The target was a DUF1488 family protein from Gammaproteobacteria.

Target sequence: MSVQTQCVMRKYDVVGTMFYAFNNHKHQELFSETISATSHDEAEDHYRELVAEQCEMRSLELDRIELKFVIDLDAAESGESWEKVFGVDEAAH

Starting antibody Fv, numbered sequentially along each chain: VH: EVQLVQSGAEVKKPGSSVKVSCKASGGTAKYYFISWVRQAPGQGLEWMGAILPVVGPANYAQKFQGRVTITADESTSTAYMELSSLRSEDTAVYYCAREDVQYDLLDYWGQGTLVTVSS VL: NFMLTQPHSVSESPGKTVTISCTRSSGSIDDHSVQWYQQRPGSAPTTVIYEDDKRPSGVPDRFSGSIDSSSNSASLTISGLKTEDEADYYCQSFDINNRNIIFGGGTKLTVL

The predicted pose of the binder on its target:
């Protein structure tokens, strides 16, 4: 067995809302990106980096990110469960 | 400008199934959920489940797990809700509603579909 | 899932102020935004408050929403009551653990 167990890149769509200030006015803006990653958590980390780049490029003062969901597009295409597609725990017991 | 148009009213016998359609038009968002919400006469709103049409699969409220099937056909912009093993207490108005991902609110509602279950 | 508890009915006279409560049974009311819907007889619900305290375009400013973290509740306040405000009102939140929409039981507002 390989020692490395997460070497497969999967495609994720990450959707969130950026809350930021620009010219003393507060804004919120939906921001979506397709990201290649090995997990939902890694996709989220990359997304946060992309938001930081967006804010720097556009001179936005980022307040926070409200993450809406992370979709495993490969899992969705394969017809996997809602839990696996969105990376959320189902209620046990 | 989003509009949700549902299929017409139905009268069903106990033990049968009903399938209600919800056709969406307008709007440009890539991601939105279609929720199904029912309301029995004189009673409150009851969430049944939702689907993200571009992705599937559907998510169900526990009360309806095993009896409800929610599907979508993205090519026709239509969502479906099928409720099986109907009983008289399933008599209700069934709504589809579009969920705005940014605010997690049901910002557009269909006109409702009355399903009457009687012998 | 948690429950959202609303009074079954409230009533008040035209011109007065009414407050409808929405109490969350477990977890924090602050975990997710609260929306409020108005439903008139024979019609689908419409949004009067979203994101706790924001009004959609066209909703009068006499409608306001608030959160009270200490009582784990949300409130819809309608001032300057008009007879047209007579309707059922539902709060709604979201269980983030399983992505379920949760409605309150609904409140019938009567304007006498």
């Amino acid at each position: 067995m390989s020692v490395q167990t997460q070497c497969v890149m999967r495609k994720y769509d990450v959707v969130g809302t950026m809350f930021y200030a620009f010219n003393n006015h507060k804004h919120q803006e939906l921001f979506s990106e397709t990201i290649s990653a090995t997990s939902h958590d890694e996709a989220e980390d990359h997304y946060r980096e992309l938001v930081a780049e967006q804010c720097e490029m556009r001179s936005l003062e980022l307040d926070r990110i409200e993450l809406k969901f992370v979709i495993d597009l490969d899992a969705a295409e394969s017809g996997e469960s809602w839990e696996k597609v969105f990376g959320v725990d189902e209620a046990a017991h | 400008e989003v509009q949700l148009v549902q299929s017409g009213a139905e009268v069903k016998k106990p033990g049968s199934s009903v399938k209600v359609s919800c056709k969406a038009s307008g709007g440009t968002a890539k991601y939105y959920f279609i929720s199904w919400v029912r309301q029995a006469p004189g009673q409150g709103l009851e969430w049944m489940g939702a689907i993200l049409p571009v992705v599937g699969p559907a998510n169900y409220a526990q009360k309806f797990q095993g009896r409800v099937t929610i599907t979508a056909d993205e090519s026709t912009s239509t969502a479906y809700m099928e409720l099986s093993s109907l009983r008289s207490e399933d008599t209700a108005v069934y709504y589809c509603a579009r969920e705005d991902v940014q605010y997690d609110l049901l910002d557009y509602w269909g006109q409702g579909t009355l399903v009457t279950v009687s012998s | 899932n948690f429950m959202l508890t609303q009074p079954h009915s409230v009533s008040e006279s035209p011109g007065k102020t009414v407050t409808i409560s929405c109490t969350r049974s477990s977890g924090s009311i602050d975990d997710h935004s609260v929306q409020w819907y108005q439903q008139r007889p024979g019609s689908a619900p419409t949004t009067v408050i979203y994101e706790d305290d924001k009004r959609p375009s066209g909703v009068p400013d006499r409608f306001s929403g608030s959160i009270d973290s200490s009582s784990n509740s949300a409130s819809l306040t309608i001032s300057g009551l008009k007879t047209e405000d007579e309707a059922d009102y539902y709060c709604q939140s979201f269980d983030i653990n399983n992505r379920n929409i949760i409605f309150g039981g609904g409140t019938k507002l009567t304007v006498l």

All structures and binding outcomes here are predictions from modelling, not measurements.

## Design 1: heavy-chain 101 and 103

The heavy chain received glutamine in place of Val101, which had packed against target Lys68 and Phe69, and histidine in place of Tyr103, which had rested on target Gln28. The predicted effect on binding was about neutral, and the starting antibody remained the template. In a shifted pose, Gln101 only grazed target Thr17 and Lys68, and His103 had no lasting partner. These sparser contacts did not explain the tie.

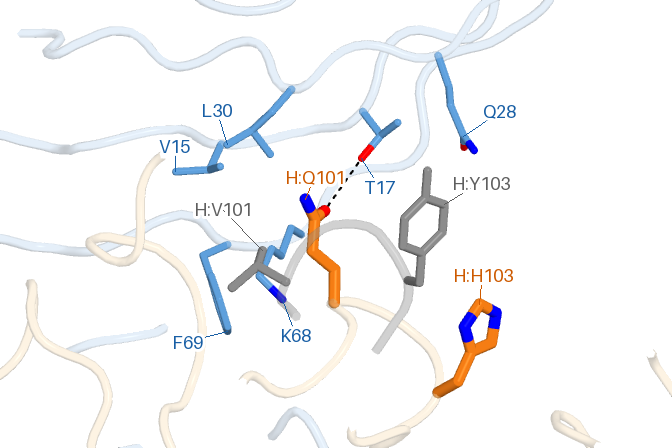
Heavy-chain glutamine in place of Val101 and histidine in place of Tyr103, with old side chains gray, new ones orange, and target Gln28, Lys68 and Phe69 blue. These views use one predicted model apiece and draw its polar contacts as dashes; the text counts only contacts that most of the models share.

## Design 2: heavy-chain 33 and 102

Methionine went in place of heavy-chain Phe33, which had lain against target Phe69 and Phe86, and tyrosine in place of heavy-chain Gln102, whose backbone had hydrogen-bonded to target Lys68. With both in the binder, predicted affinity fell. No reliable pose emerged, though losing a ring from an aromatic cluster was one plausible cause.

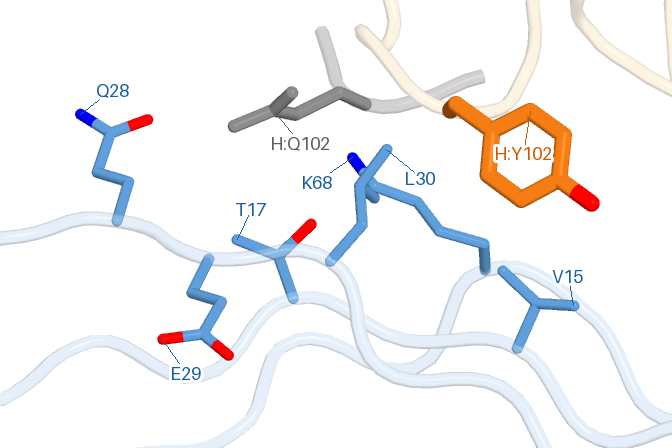
Tyrosine in place of heavy-chain Gln102, near target Thr17, Leu30 and Lys68.

## Design 3: heavy-chain 104 and light-chain 99

This design had lysine in place of heavy-chain Asp104 and aspartate in place of light-chain Arg99. Asp104 had formed a salt bridge with target Lys68, close to target Glu66, while Arg99 had leaned on target Trp82. For predicted binding, this was a large step backward from the template. The complex could not be placed with confidence, but a lysine facing Lys68 would presumably have turned attraction into repulsion.

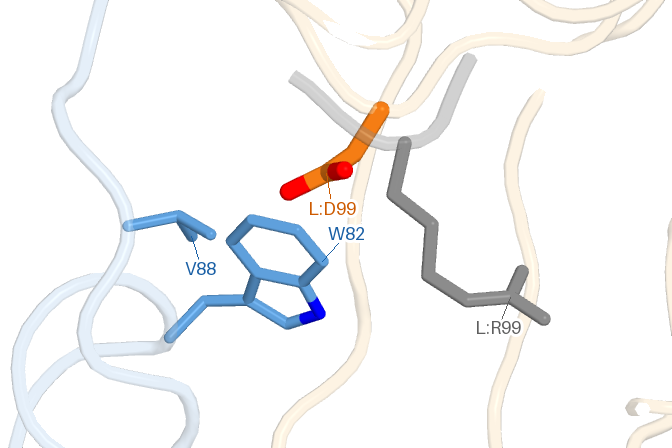
Aspartate in place of light-chain Arg99, overlaid on the earlier pose beside target Trp82 and Val88.

## Design 4: heavy-chain 31 and 33

CDR-H1 took aspartate in place of Tyr31 and tyrosine in place of Phe33. Tyr31 had hydrogen-bonded to target Asp13 and covered target Val15, Phe69 and Ile71, while Phe33 had met target Phe69 and Phe86. Predicted affinity afterward stood far below the template's. The pose was uncertain, but aspartate may have both uncovered a hydrophobic patch and repelled Asp13.

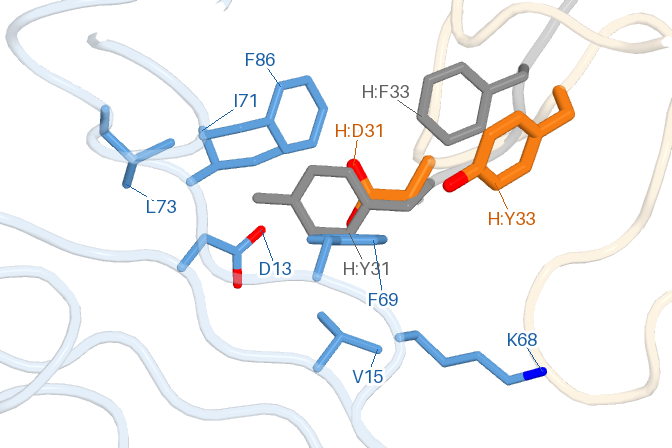
Heavy-chain aspartate in place of Tyr31 and tyrosine in place of Phe33, with target Asp13, Phe69 and Phe86.

## Design 5: heavy-chain 31 and 57

Leucine went in place of heavy-chain Tyr31, the partner of target Asp13, and alanine in place of heavy-chain Pro57, which had sat against the target's helical Trp82 and Val85. This variant was predicted to be less able to bind. It gave no dependable pose. Leucine cannot supply tyrosine's hydrogen bond and alanine offers less surface than proline, so either could have contributed.

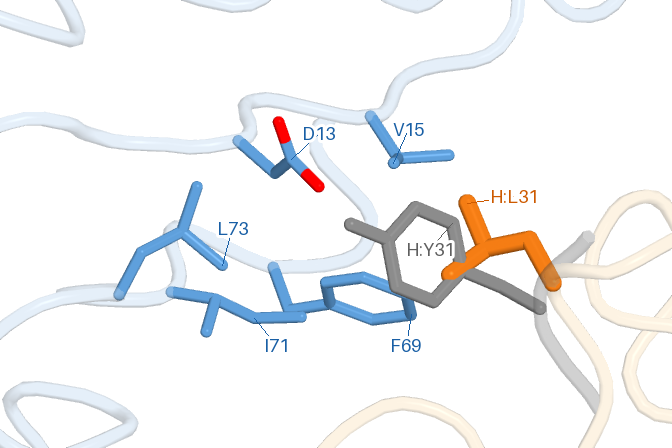
Leucine in place of heavy-chain Tyr31, near target Asp13, Val15, Phe69 and Ile71.

## Design 6: heavy-chain 102 and light-chain 51

Here leucine stood in place of heavy-chain Gln102, which had bonded to target Lys68 through its backbone, and tryptophan in place of light-chain Glu51, which had just brushed target Gln28. The pair strengthened modelled binding and became part of the template. Leu102 settled on target Thr17 and Leu30, and Trp51 lay against Gln28. Better coverage of these strands by nonpolar side chains probably helped, though neither substitution was tested alone.

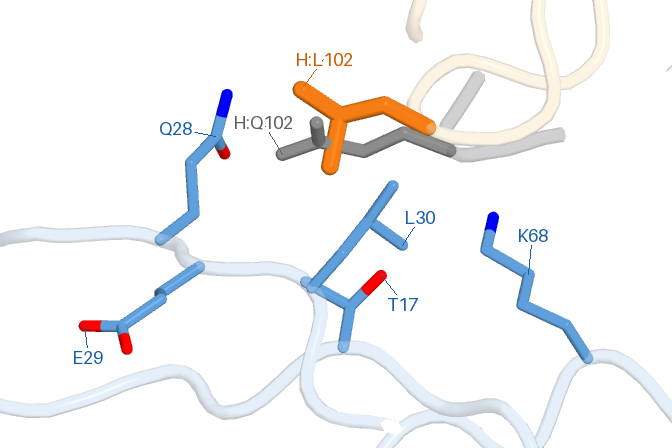
Leucine in place of heavy-chain Gln102, with target Thr17, Leu30 and Lys68.

## Design 7: heavy-chain 58 and light-chain 99

Tyrosine went in place of heavy-chain Ala58, which had scarcely reached target Trp82, and leucine in place of light-chain Arg99, which had packed against it. The computed verdict was destabilizing for binding. The pose moved, bringing Tyr58 onto target Phe86 and Leu99 to the fringe of target Val88. Despite new contacts elsewhere, heavy-chain Phe33 left target Trp82 and heavy-chain Val101 lost its backbone hydrogen bond to target Lys68. The bulky tyrosine may have forced a poorer fit.

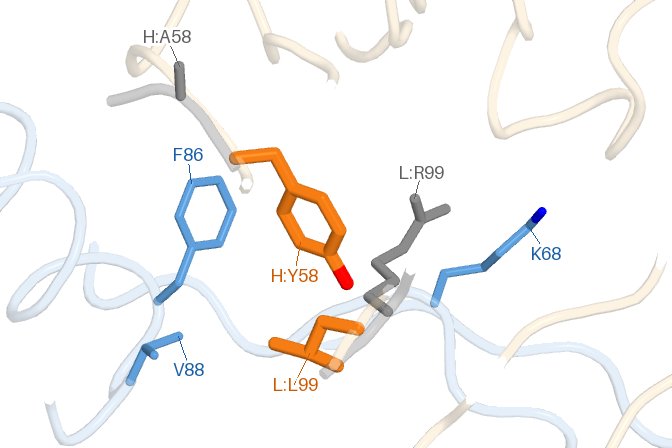
Tyrosine in place of heavy-chain Ala58 and leucine in place of light-chain Arg99, with the old binder overlaid on the new pose near target Lys68, Phe86 and Val88.

## Design 8: light-chain 34 and 99

The light chain received isoleucine in place of Val34, which had no regular target contact, and leucine in place of Arg99, the neighbour of target Trp82. When these went in, predicted affinity dropped sharply. Leu99 reached target Trp82 and Phe86, and CDR-L1 engaged target Glu66, but the heavy chain lost contacts with target Lys68, Ile71 and Val85. Ile34 stayed off the target, so any effect it had was probably indirect.

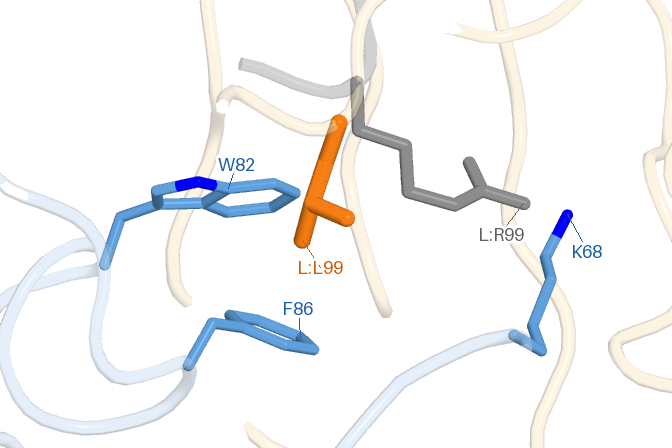
Leucine in place of light-chain Arg99, beside target Lys68, Trp82 and Phe86.

## Design 9: light-chain 32 and 98

This light chain carried tyrosine in place of His32, which had no consistent target partner, and histidine in place of Asn98, which had skimmed target Trp82. In terms of predicted binding, it was a step back. Neither new residue held on to the target, and the contacts left the loss unexplained.

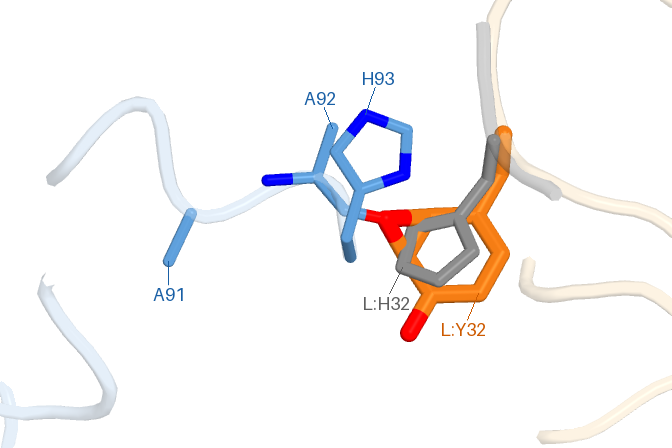
Tyrosine in place of light-chain His32, with the old binder overlaid on the new pose near target Ala91, Ala92 and His93.

## Design 10: light-chain 98 and 99

CDR-L3 took histidine in place of Asn98 and leucine in place of Arg99, both formerly beside target Trp82. Computed affinity came out below the template's. Leu99 packed against target Trp82 and Val88, while His98 again found no stable partner. Its presence in both this design and the previous one cast suspicion on the histidine without isolating it.

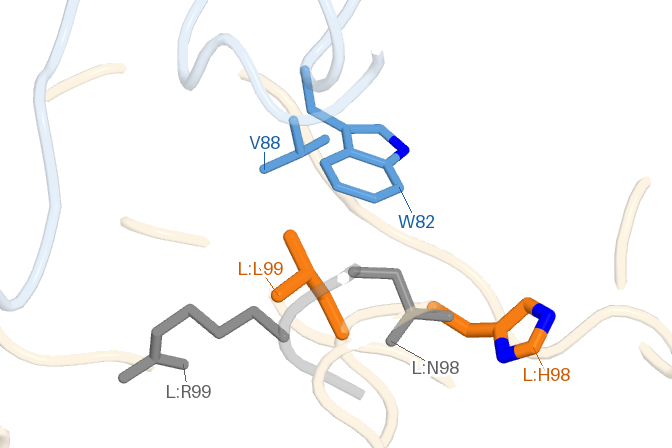
Light-chain histidine in place of Asn98 and leucine in place of Arg99, with target Trp82 and Val88.

## Design 11: light-chain 95 and 99

Leucine went in place of both light-chain Asp95, which had no persistent target contact, and light-chain Arg99, which had rested on target Trp82. The variant was expected to bind better and became the template. Leu99 met target Trp82 and Phe86, heavy-chain Val101 gained target Leu30, and Leu95 made no lasting contact. Because Leu99 had also appeared in three weaker designs, once with these same partners, context seemed to matter. Leu95 may have helped by altering how the loop sat.

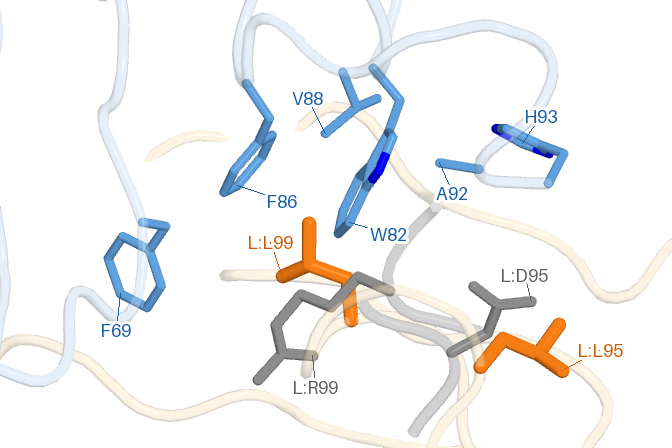
Leucine in place of light-chain Asp95 and Arg99, near target Phe69, Trp82 and Phe86.

## Design 12: heavy-chain 102 and light-chain 51

Lysine went in place of heavy-chain Leu102, which had covered target Thr17 and Leu30, and glutamate in place of light-chain Trp51, which by now lay on target Phe19 and Gln28. Together they greatly weakened modelled binding. Lys102 made hydrogen bonds to the target's Gln28 backbone and, through its own backbone, to target Lys68. Glu51 lost hold of the target, and heavy-chain Val101 left Leu30. The polar bonds apparently could not repay the lost packing.

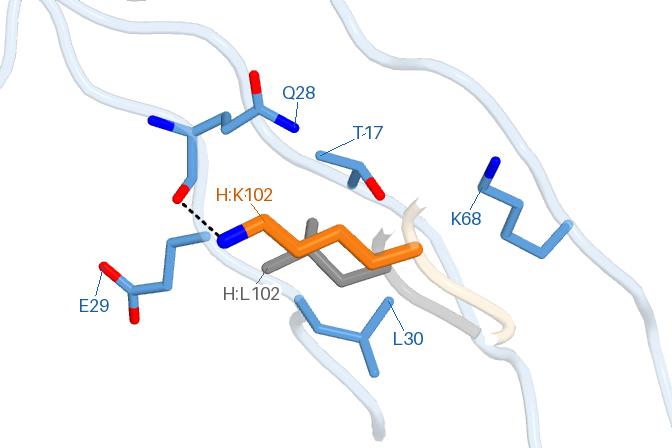
Lysine in place of heavy-chain Leu102, with target Thr17, Gln28, Leu30 and Lys68.

## Design 13: heavy-chain 50 and 101

The heavy chain received tyrosine in place of Ala50, which had grazed target Trp82, and methionine in place of Val101, which had nestled among target Leu30, Lys68 and Phe69. The change was predicted to be strongly destabilizing for binding. Tyr50 reached Trp82, but Met101 kept only Phe69 and its backbone bond to Lys68. Heavy-chain Phe33 and light-chain Leu99 both lost target Phe86, suggesting that the added bulk disturbed a close fit.

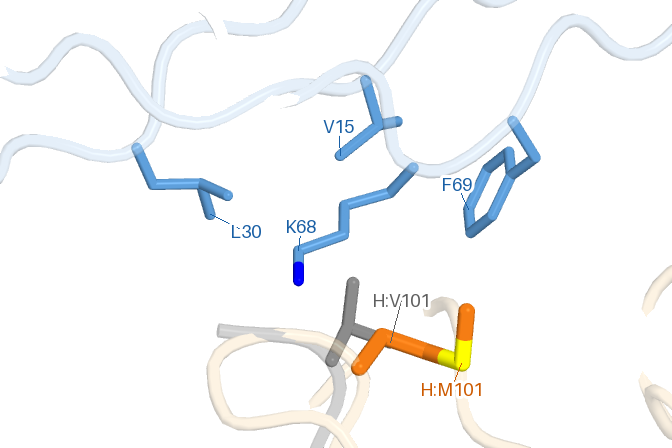
Methionine in place of heavy-chain Val101, near target Leu30, Lys68 and Phe69.

## Design 14: heavy-chain 31 and light-chain 99

Asparagine went in place of heavy-chain Tyr31, which had spanned target Asp13, Val15, Phe69 and Ile71, and tyrosine in place of light-chain Leu99, which had touched target Trp82 and Phe86. With this pair installed, predicted affinity fell steeply. In a shifted pose, Tyr99 packed broadly and hydrogen-bonded to the backbone of target Lys68, while Asn31 disengaged. The added light-chain contacts seemingly could not offset the heavy chain's losses.

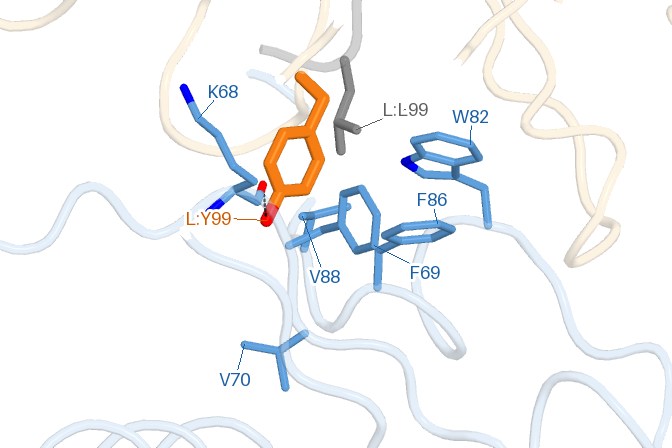
Tyrosine in place of light-chain Leu99, among target Lys68, Phe69, Trp82, Phe86 and Val88.

## Design 15: heavy-chain 101 and light-chain 96

Isoleucine stood in place of heavy-chain Val101, the partner of target Leu30, Lys68 and Phe69, and asparagine in place of light-chain Ile96, which had no settled target contact. For predicted binding this was neither a clear gain nor a clear loss, so the template was kept. Ile101 reproduced valine's contacts, probably because it shares the same beta-branched shape, and Asn96 remained unengaged.

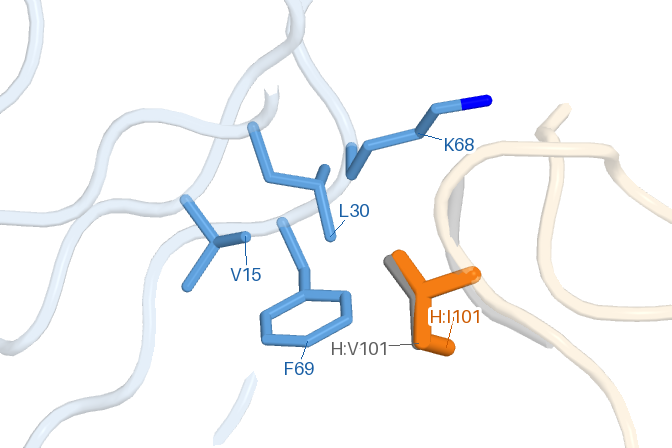
Isoleucine in place of heavy-chain Val101, with target Leu30, Lys68 and Phe69.

## Design 16: heavy-chain 31 and 33

CDR-H1 took methionine in place of Tyr31, on the target strands around Asp13, and tryptophan in place of Phe33, which had fitted against target Phe69, Trp82 and Phe86. Modelled affinity ended far below the template's. With no trustworthy pose, the missing tyrosine hydroxyl and crowding by the larger ring remained only possible explanations.

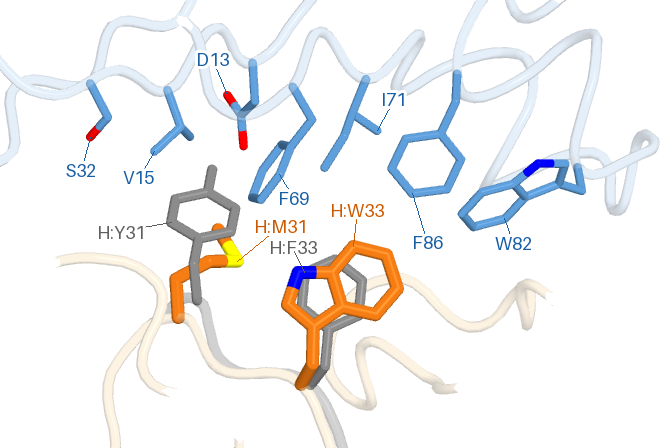
Heavy-chain methionine in place of Tyr31 and tryptophan in place of Phe33, near target Asp13, Phe69, Trp82 and Phe86.

## Design 17: heavy-chain 52 and light-chain 51

Phenylalanine went in place of heavy-chain Leu52, which had contacted target Phe69, Ile71 and Phe86, and glutamine in place of light-chain Trp51, which had covered target Phe19 and Gln28. The variant was predicted to be much less able to bind. Phe52 kept leucine's partners, whereas Gln51 hydrogen-bonded to Gln28 but missed Phe19, and heavy-chain Val101 slipped off target Leu30. As in design 12, losing the tryptophan was a likely cost, though strain from Phe52 could not be excluded.

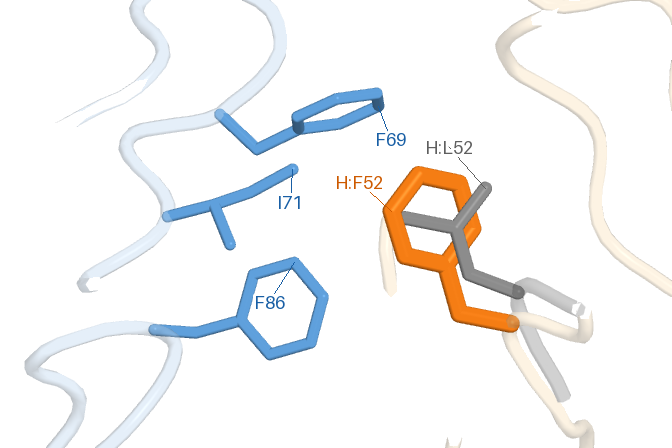
Phenylalanine in place of heavy-chain Leu52, beside target Phe69, Ile71 and Phe86.

## The final design and what the target wants

Design 11 was the best overall, predicted to bind far better than the starting antibody, with moderate confidence in its modelled interface. It carried leucine in place of heavy-chain Gln102, tryptophan in place of light-chain Glu51, and leucine in place of light-chain Asp95 and Arg99.

Final sequence: VH: EVQLVQSGAEVKKPGSSVKVSCKASGGTAKYYFISWVRQAPGQGLEWMGAILPVVGPANYAQKFQGRVTITADESTSTAYMELSSLRSEDTAVYYCAREDVLYDLLDYWGQGTLVTVSS VL: NFMLTQPHSVSESPGKTVTISCTRSSGSIDDHSVQWYQQRPGSAPTTVIYWDDKRPSGVPDRFSGSIDSSSNSASLTISGLKTEDEADYYCQSFLINNLNIIFGGGTKLTVL

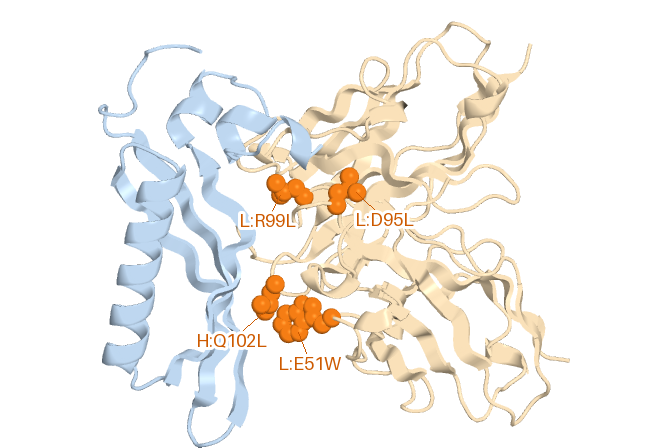
The whole final complex, with the target pale blue, the binder pale orange and the substituted side chains as orange spheres.

The predictions favored a closely fitted hydrophobic core over target Phe69, Ile71, Trp82 and Phe86. Heavy-chain Tyr31, Phe33 and Leu52 supplied much of it, flanked by heavy-chain Val55, Pro57 and Asn59, and every design that replaced Tyr31 or Phe33 fared worse. The best model also kept heavy-chain Lys30 and Tyr31 bonded to target Asp13, and heavy-chain Asp104 paired with target Lys68.

Over target Thr17, Phe19, Gln28 and Leu30, the models preferred valine or isoleucine at heavy-chain 101, leucine at heavy-chain 102 and tryptophan at light-chain 51. Leucine at light-chain 99 came out ahead only alongside light-chain Leu95. Since all substitutions came in pairs, each preference remained an inference, but the predictions argued against trading this packing for polar contacts, reversing interface charges, or putting large rings at heavy-chain Ala50 and Ala58.